Side-chain replacements in a minibinder directed at ribonuclease VapC

The target was the bacterial ribonuclease VapC, or possibly one domain of it: MLILDSNTISYYFRGDPQVVPRLQALSPSDIGVPAIVEYELRYGLMRLPKAAMALRLSALQQLLRPMQSLPFDSACAMHCAEIRAKLEAAGTPIGAHDLLIAATALRHRATLVTRNVREFSRVPGLTWVDWHSQ

The starting design was a 63-residue minibinder: MTEEEREKEKAKLYKKALKMFEKYSKRSDDEKAFQLAGLFIQFLENGGSEEDYKKQVKEVVKR

Predicted complex (target, then binder):
């Protein structure tokens, strides 16, 4: 299973040449979408003018529909607590939204697709890939 | 053409593209619907010709 962060999905929306062919080669059933990522995407569209928002929310719903919706459950909460405690003790805290994404990825043993390698590489046991790297 | 007139023409174009997207998504399996949603979003973000969009939609539907 691959998990996409919200920026990766935004790259897909813009026709990014690194993201589009890779994402289109996947079965959507192999893609997981954390609840926090869905929130970030929907919020970003709700800031648009009403007509532009309506079109894009409809398309987003159809894009996400065949993917695996990944709720934030008690197992995610346990991973959040463990990650946060370790990174704070190391003096390298992670952003609140990124913490929830990382916890969801660990909960499902998924690979995270992200460009935020500096932050996510600090999470113990997290597998990640940067599609824009060589 | 005024900015207001340009926005009205964009709205008409995108309404047509939306109808085509909804029509074919309803008749498609999950993999095709996923690809159709990607094409529609990219058309909204980047523009381009309606004719090229229609061609891309037909290619996905054929699969």
């Amino acid at each position: 299973m691959l998990i996409l962060d919200s920026n990766t999905i935004s790259y897909y929306f813009r026709g990014d040449p690194q993201v589009v062919p890779r994402l289109q080669a996947l079965s959507p059933s192999d893609i997981g979408v954390p609840a926090i990522v869905e929130y970030e995407l929907r919020y970003g569209l709700m800031r648009l003018p009403k007509a532009a928002m309506a079109l894009r929310l409809s398309a987003l719903q159809q894009l996400l529909r065949p993917m695996q919706s990944l709720p934030f459950d008690s197992a995610c909460a346990m991973h959040c607590a463990e990650i946060r405690a370790k990174l704070e003790a190391a003096g390298t805290p992670i952003g609140a939204h990124d913490l929830l994404i990382a916890a969801t990825a660990l909960r499902h043993r998924a690979t995270l697709v992200t460009r935020n390698v500096r932050e996510f590489s600090r999470v113990p046991g997290l597998t990640w890939v940067d599609w824009h790297s060589q | 053409m005024t900015e207001e007139e340009r926005e009205k023409e964009k709205a008409k174009l995108y309404k047509k593209a939306l109808k085509m997207f909804e029509k074919y998504s309803k008749r498609s399996d999950d993999e095709k619907a996923f690809q159709l949603a990607g094409l529609f979003i990219q058309f909204l973000e980047n523009g381009g010709s309606e004719e090229d969009y229609k061609k891309q939609v037909k290619e996905v539907v054929k699969r």

The site on VapC was largely helical. One stretch of the target supplied Tyr12, Phe13, Arg14 and Gly15, another ran from Val20 to Ile31, and a third extended from Leu55 to the loop residues Pro66 and Met67. The starting binder met this surface mainly through its second helix, while its first helix lay against target Leu55, Ala59 and Gln62. All structures and binding outcomes described here came from prediction, not measurement. Each mutant carried one replacement, chosen by a script and made in the working design, meaning the best design up to that point.

The first mutant, Phe34Leu, altered a second-helix residue whose ring rested among target Leu23, Pro28, Leu63, Pro66 and Met67. Predicted affinity decreased. Leucine still met target Leu23, Pro28 and Leu63, and its backbone hydrogen-bonded to target Tyr12, but it no longer reached Pro66 or Met67. The smaller side chain probably left this broad nonpolar patch underfilled.

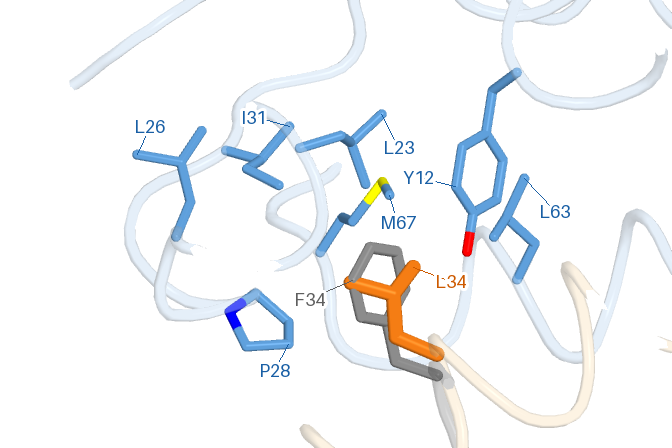
Phe34Leu, with the old side chain in gray, the new one in orange, and target residues including Tyr12, Leu23, Pro28, Leu63 and Met67 in blue. Throughout, dashed lines are the polar contacts of just the one model drawn; the description keeps to bonds found in a majority of the models.

Glu31Lys reversed a charge near the start of the second helix, where glutamate had hydrogen-bonded to target Ser27 and leaned on target Pro28. The result was a predicted gain, and this mutant became the working design. Lysine retained only the Pro28 contact. Elsewhere, binder Gln35 gained a hydrogen bond to the backbone of target Gln24, and binder Phe34 left target Pro66. The new bond or the altered charge may have helped, although no salt bridge appeared.

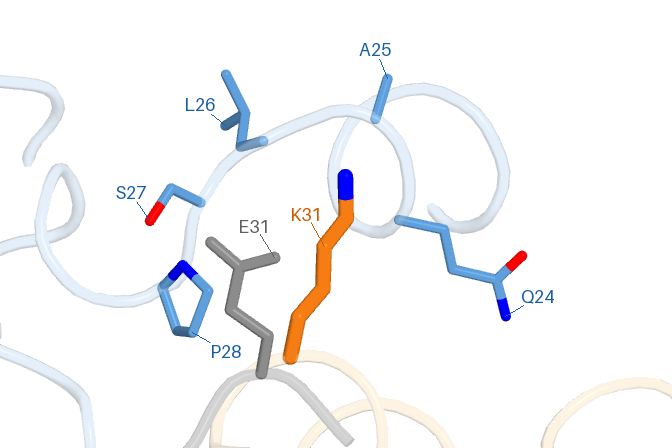
Glu31Lys beside the target segment from Gln24 to Pro28.

In the middle of the second helix, Ile41Trp enlarged a residue that touched target Phe13, Ala59 and Leu63. Predicted affinity was essentially unchanged, and isoleucine stayed. Tryptophan contacted target Phe13, Leu45, Arg56, Ala59 and Leu60, and binder Glu22 and Ser25 gained hydrogen bonds to target Ser58 and Gln62, respectively. However, binder Leu44, Glu45 and Asn46 all lost interactions, suggesting that accommodating the bulky indole cost about as much as it returned.

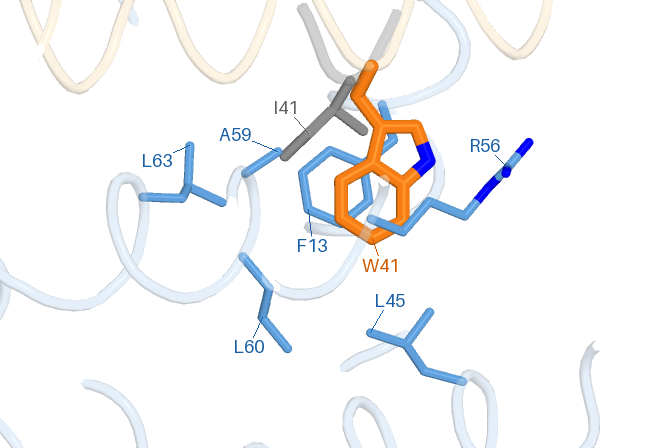
Ile41Trp among target Phe13, Leu45, Arg56, Ala59, Leu60 and Leu63.

Lys31Met exchanged the lysine lying against target Pro28 for an uncharged chain of similar length. The calculation disfavored it. Methionine only grazed target Gln24, Leu26, Ser27 and Pro28, so length alone apparently could not reproduce the contribution of lysine.

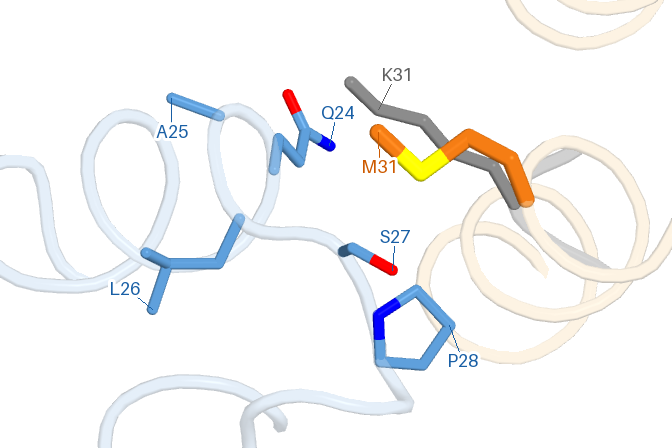
Lys31Met with target Gln24, Ala25, Leu26, Ser27 and Pro28.

At the far end of the second helix, Asn46Phe replaced a residue that lay against target Arg14 and hydrogen-bonded to its backbone. A predicted loss followed. The ring stayed against Arg14 without the hydrogen bond, and binder Glu45 lost contact with target Phe13. A large aromatic group may have disturbed the fit at this edge.

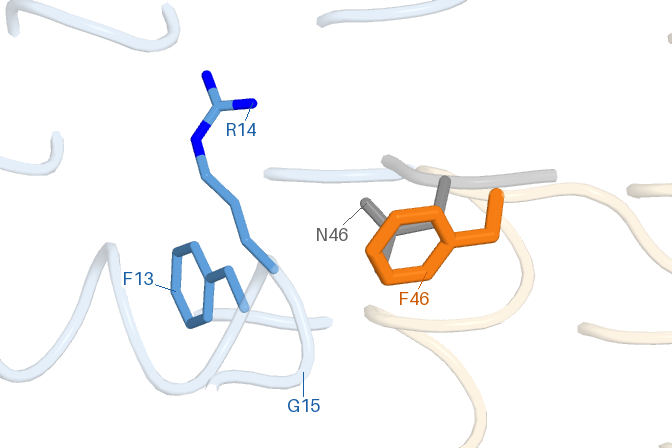
Asn46Phe next to target Phe13, Arg14 and Gly15.

Lys31Ile put a branched hydrophobic residue in place of the lysine that contacted target Pro28. This was predicted to diminish binding. Isoleucine scarcely reached the proline and, like methionine, lacked the positive charge, either of which could have mattered.

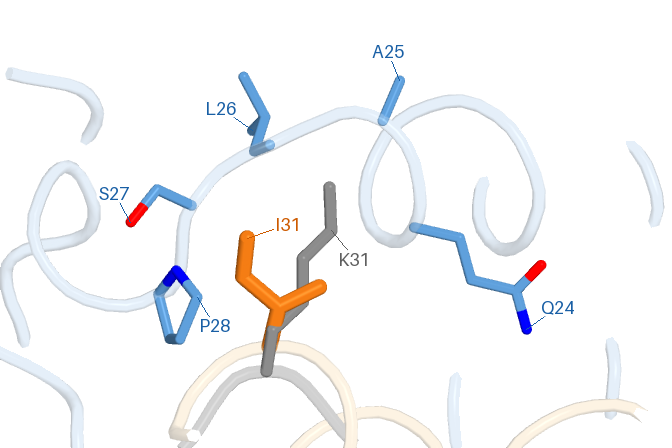
Lys31Ile alongside target residues Gln24 through Pro28.

Ile41Phe introduced a phenyl ring where isoleucine met target Phe13, Ala59 and Leu63. Predicted affinity increased, and Phe41 joined Lys31 in the working design. The ring sat against target Phe13, Arg56, Ala59 and Leu60. New hydrogen bonds linked binder Glu22 to target Gln62, the backbone of binder Phe34 to target Tyr12, and the backbones of binder Gln42 and target Phe13, although binder Asn46 lost its packing against target Arg14. Phenylalanine plausibly filled the space better than isoleucine while being easier to accommodate than tryptophan.

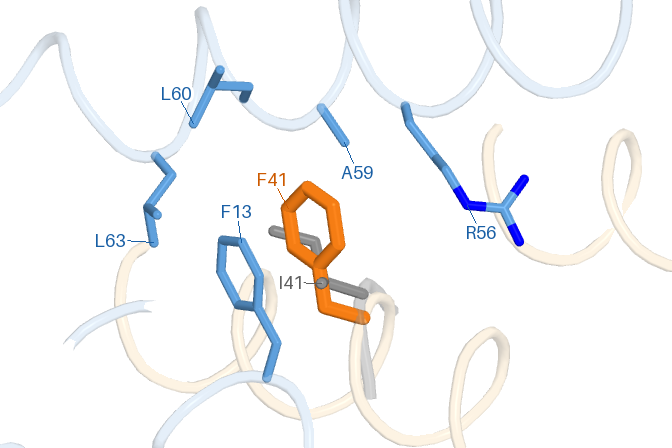
Ile41Phe among target Phe13, Arg56, Ala59, Leu60 and Leu63.

Phe34Trp enlarged the ring that now lay among target Tyr12, Leu23, Pro28, Leu63 and Met67. The mutant was disfavored by the calculation. Tryptophan extended to target Gln24, Ile31 and Pro66 but gave up both the packing and the backbone hydrogen bond with Tyr12, and the bond from binder Glu22 to target Gln62 disappeared. Together with the leucine result, this suggested that the patch rewarded a particular shape more than sheer coverage.

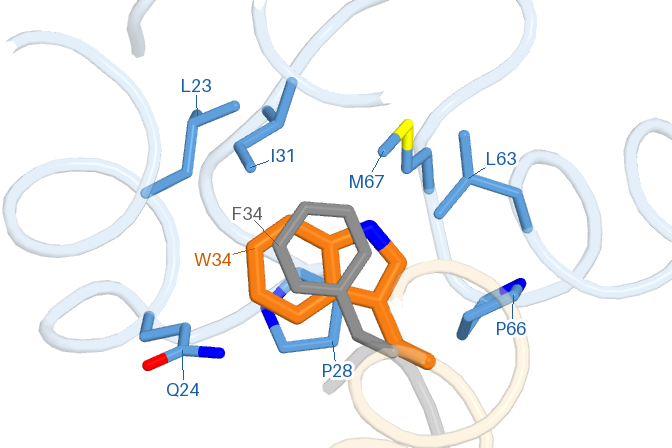
Phe34Trp with target Leu23, Gln24, Pro28, Ile31, Leu63, Pro66 and Met67.

Asn46Asp turned the amide that hydrogen-bonded to the backbone of target Arg14 into a carboxylate. Predicted affinity decreased. Aspartate found no lasting partner, and binder Glu22 lost its bond to target Gln62, though binder Phe40 and Leu44 gained contact with target Leu55. A carboxylate cannot donate a hydrogen bond and is costly to remove from water, so its charge may have been poorly suited to this spot.

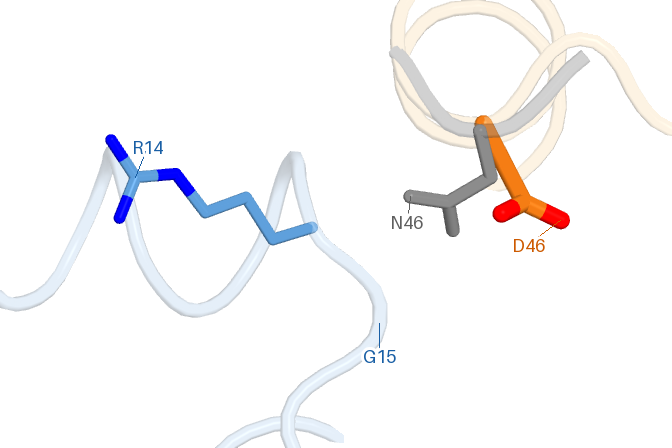
Asn46Asp near target Arg14 and Gly15.

In Leu44Ser, a small polar residue replaced the second-helix leucine that rested on target Arg56. The outcome was a predicted loss. Serine hydrogen-bonded to that arginine through both its side chain and its backbone, and binder Leu18 gained contact with target Ala59. Because such bonds must compete with water, they probably failed to repay the nonpolar packing that had been removed.

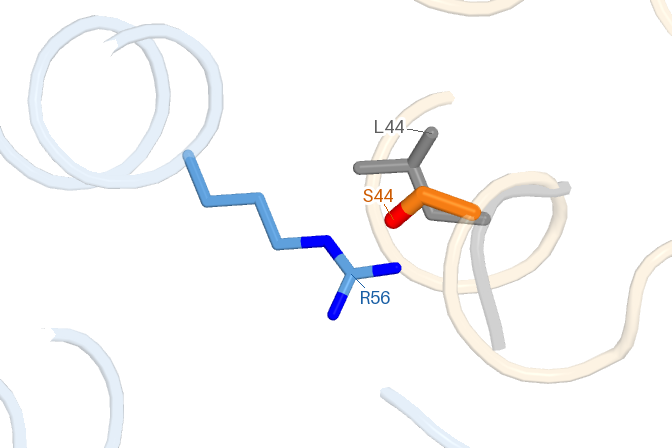
Leu44Ser beside target Arg56.

On the first helix, Leu18Phe altered a residue whose only partner was target Leu55. It was predicted to boost binding and was carried into the working design with Lys31 and Phe41. The ring kept that contact and spread onto target Ser58 and Ala59. The small side chains of these target residues likely left room for a flat ring to settle against the helix.

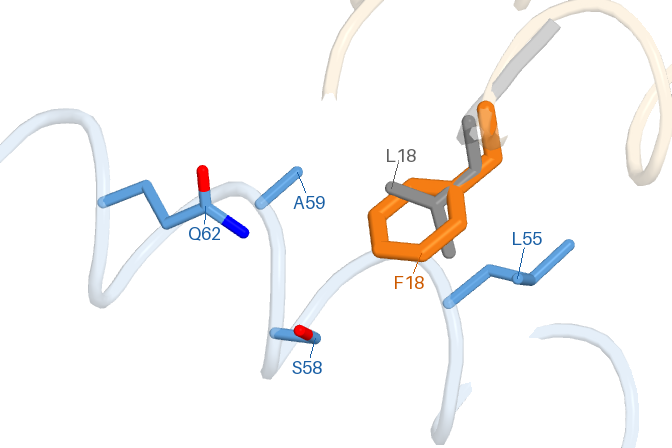
Leu18Phe facing target Leu55, Ser58, Ala59 and Gln62.

Lys15Glu reversed the charge of a first-helix residue that only brushed target Leu55. Predicted affinity held steady, and the replacement was not kept. Glutamate made the same marginal contact, so charge seemed to matter little at this peripheral position.

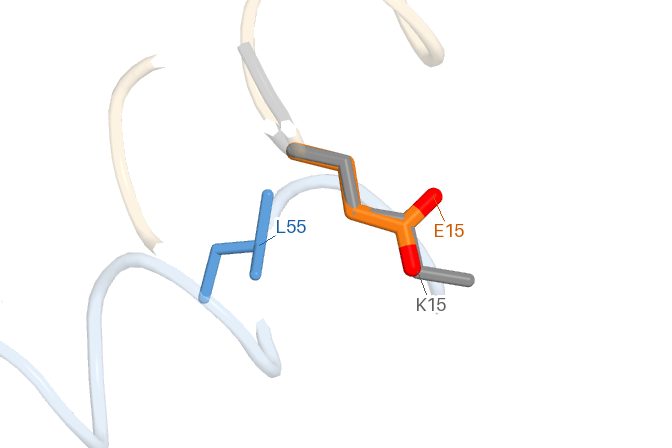
Lys15Glu near target Leu55.

Lys31Asp placed a short acidic side chain where lysine leaned on target Pro28. The calculation disfavored the change. Aspartate made only glancing contact with target Ser27 and Pro28, and binder Gln35 lost its hydrogen bond to the backbone of target Gln24. That bond had also been absent with glutamate, suggesting that an acid here worked against the neighboring interaction.

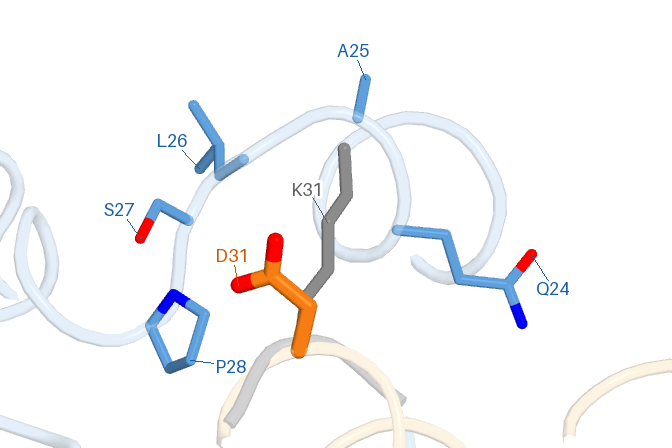
Lys31Asp beside the target stretch from Gln24 to Pro28.

Asn46Val substituted a small nonpolar residue for the asparagine bonded to the backbone of target Arg14. The calculation was indifferent, and asparagine remained. Valine traded the hydrogen bond for packing against the same arginine. The bond therefore appeared dispensable, and the predicted losses with phenylalanine and aspartate more likely reflected bulk and charge.

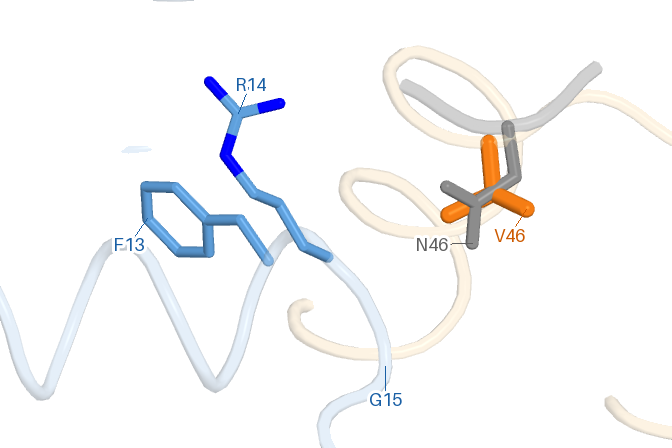
Asn46Val with target Phe13, Arg14 and Gly15.

Ala33Val enlarged a second-helix residue that had no persistent contact with VapC. There was no appreciable predicted gain or loss, so alanine was retained. Valine reached target Gln62 and binder Phe40 met target Leu55, but binder Phe18 left target Ala59 and binder Gln35 lost its bond to target Gln24. These shifts may have cancelled out.

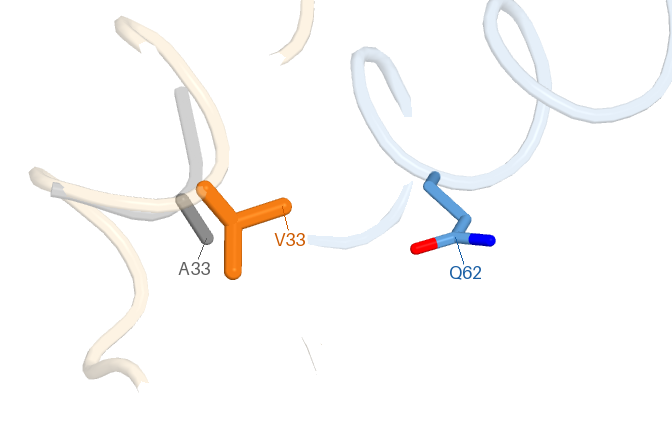
Ala33Val next to target Gln62.

Phe18Asn replaced the ring spanning target Leu55, Ser58 and Ala59 with a small amide. This mutant was predicted to diminish binding. Asparagine touched only Leu55. Target Arg56 gained a salt bridge with binder Glu45 and a hydrogen bond to the backbone of binder Leu44, but these apparently did not compensate. As with leucine, less coverage of the target helix accompanied lower predicted affinity.

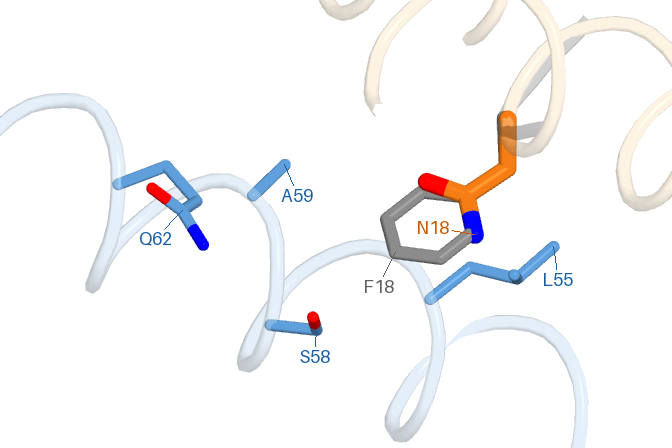
Phe18Asn opposite target Leu55, Ser58, Ala59 and Gln62.

Tyr14Gln removed a first-helix ring that by then only skimmed target Leu55. Predicted affinity stayed about level, and the working design kept tyrosine. Glutamine lightly touched target Leu55 and Arg56, consistent with neither side chain contributing much.

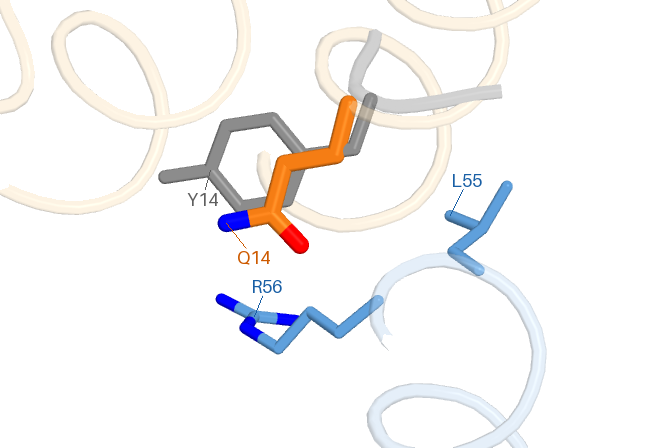
Tyr14Gln near target Leu55 and Arg56.

Thr2Ser trimmed a loop residue near the binder's amino terminus that had no regular partner on the target. The replacement was neutral in the calculation and was not adopted. Serine likewise formed no lasting contact, which presumably explained the result.

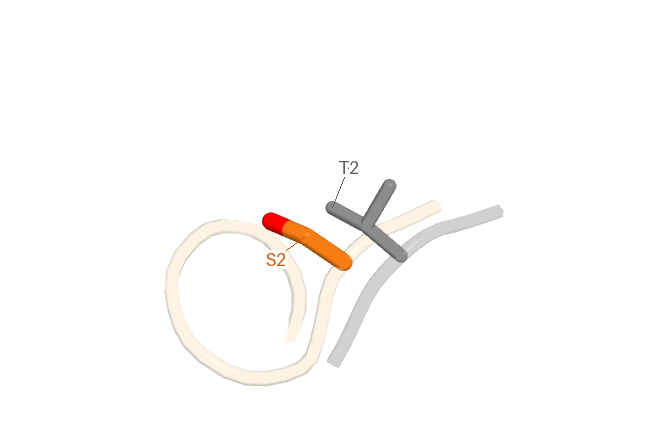
Thr2Ser, with no target residue close enough to be drawn.

Lys55Arg exchanged one basic residue for another on the binder's third helix, where lysine did not engage VapC. Predicted affinity was much the same, and lysine stayed. Arginine also remained out of the interface, so it probably had little means of influencing it.

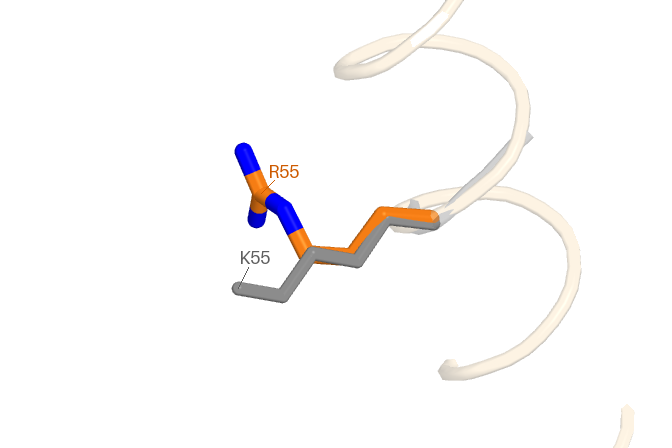
Lys55Arg in the binder, with no target residue near enough to appear.

The best design overall combined Glu31Lys, Ile41Phe and Leu18Phe. It showed a large predicted gain over the starting design, and its interface was modelled with confidence.

Its sequence was: MTEEEREKEKAKLYKKAFKMFEKYSKRSDDKKAFQLAGLFFQFLENGGSEEDYKKQVKEVVKR

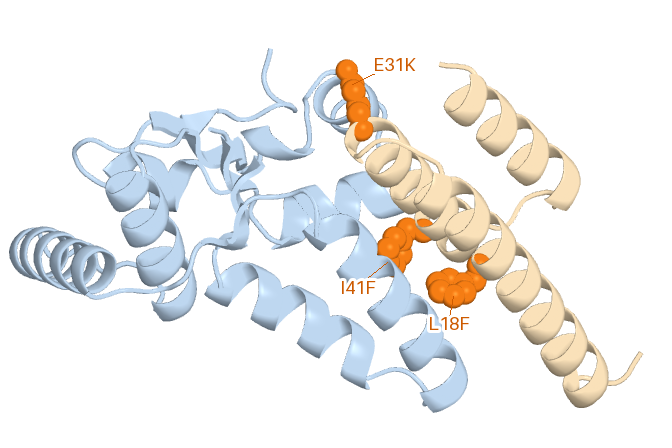
The final complex, with VapC in pale blue, the binder in pale orange and the side chains that differ from the start as orange spheres.

Taken together, the predictions favored an interface carried by phenylalanines at binder positions 18, 34 and 41. Phe18 covered target Leu55, Ser58 and Ala59, where leucine and asparagine fell short. Phe34 suited the patch formed by target Tyr12, Leu23, Pro28, Leu63 and Met67 better than either leucine or tryptophan. Phe41 lay among target Phe13, Arg56, Ala59 and Leu60, where tryptophan did no better than isoleucine. Around this core, the calculation preferred lysine at binder position 31 to the acidic and nonpolar residues tried, leucine to serine at position 44, and a compact, uncharged residue such as asparagine or valine at position 46.

Binder Gln35 and Gln42 added hydrogen bonds to the target backbone, and binder Phe21, Asp30, Ala37, Phe40 and Glu45 added packing, but none was varied, so their requirements remained unknown. The replacements tried at binder positions 2, 14, 15, 33 and 55 made little predicted difference. The predictions argued against resizing the ring at position 34, trading nonpolar packing for small polar side chains at 18 or 44, placing an acid at 31 or 46, and putting a bulky ring at 46.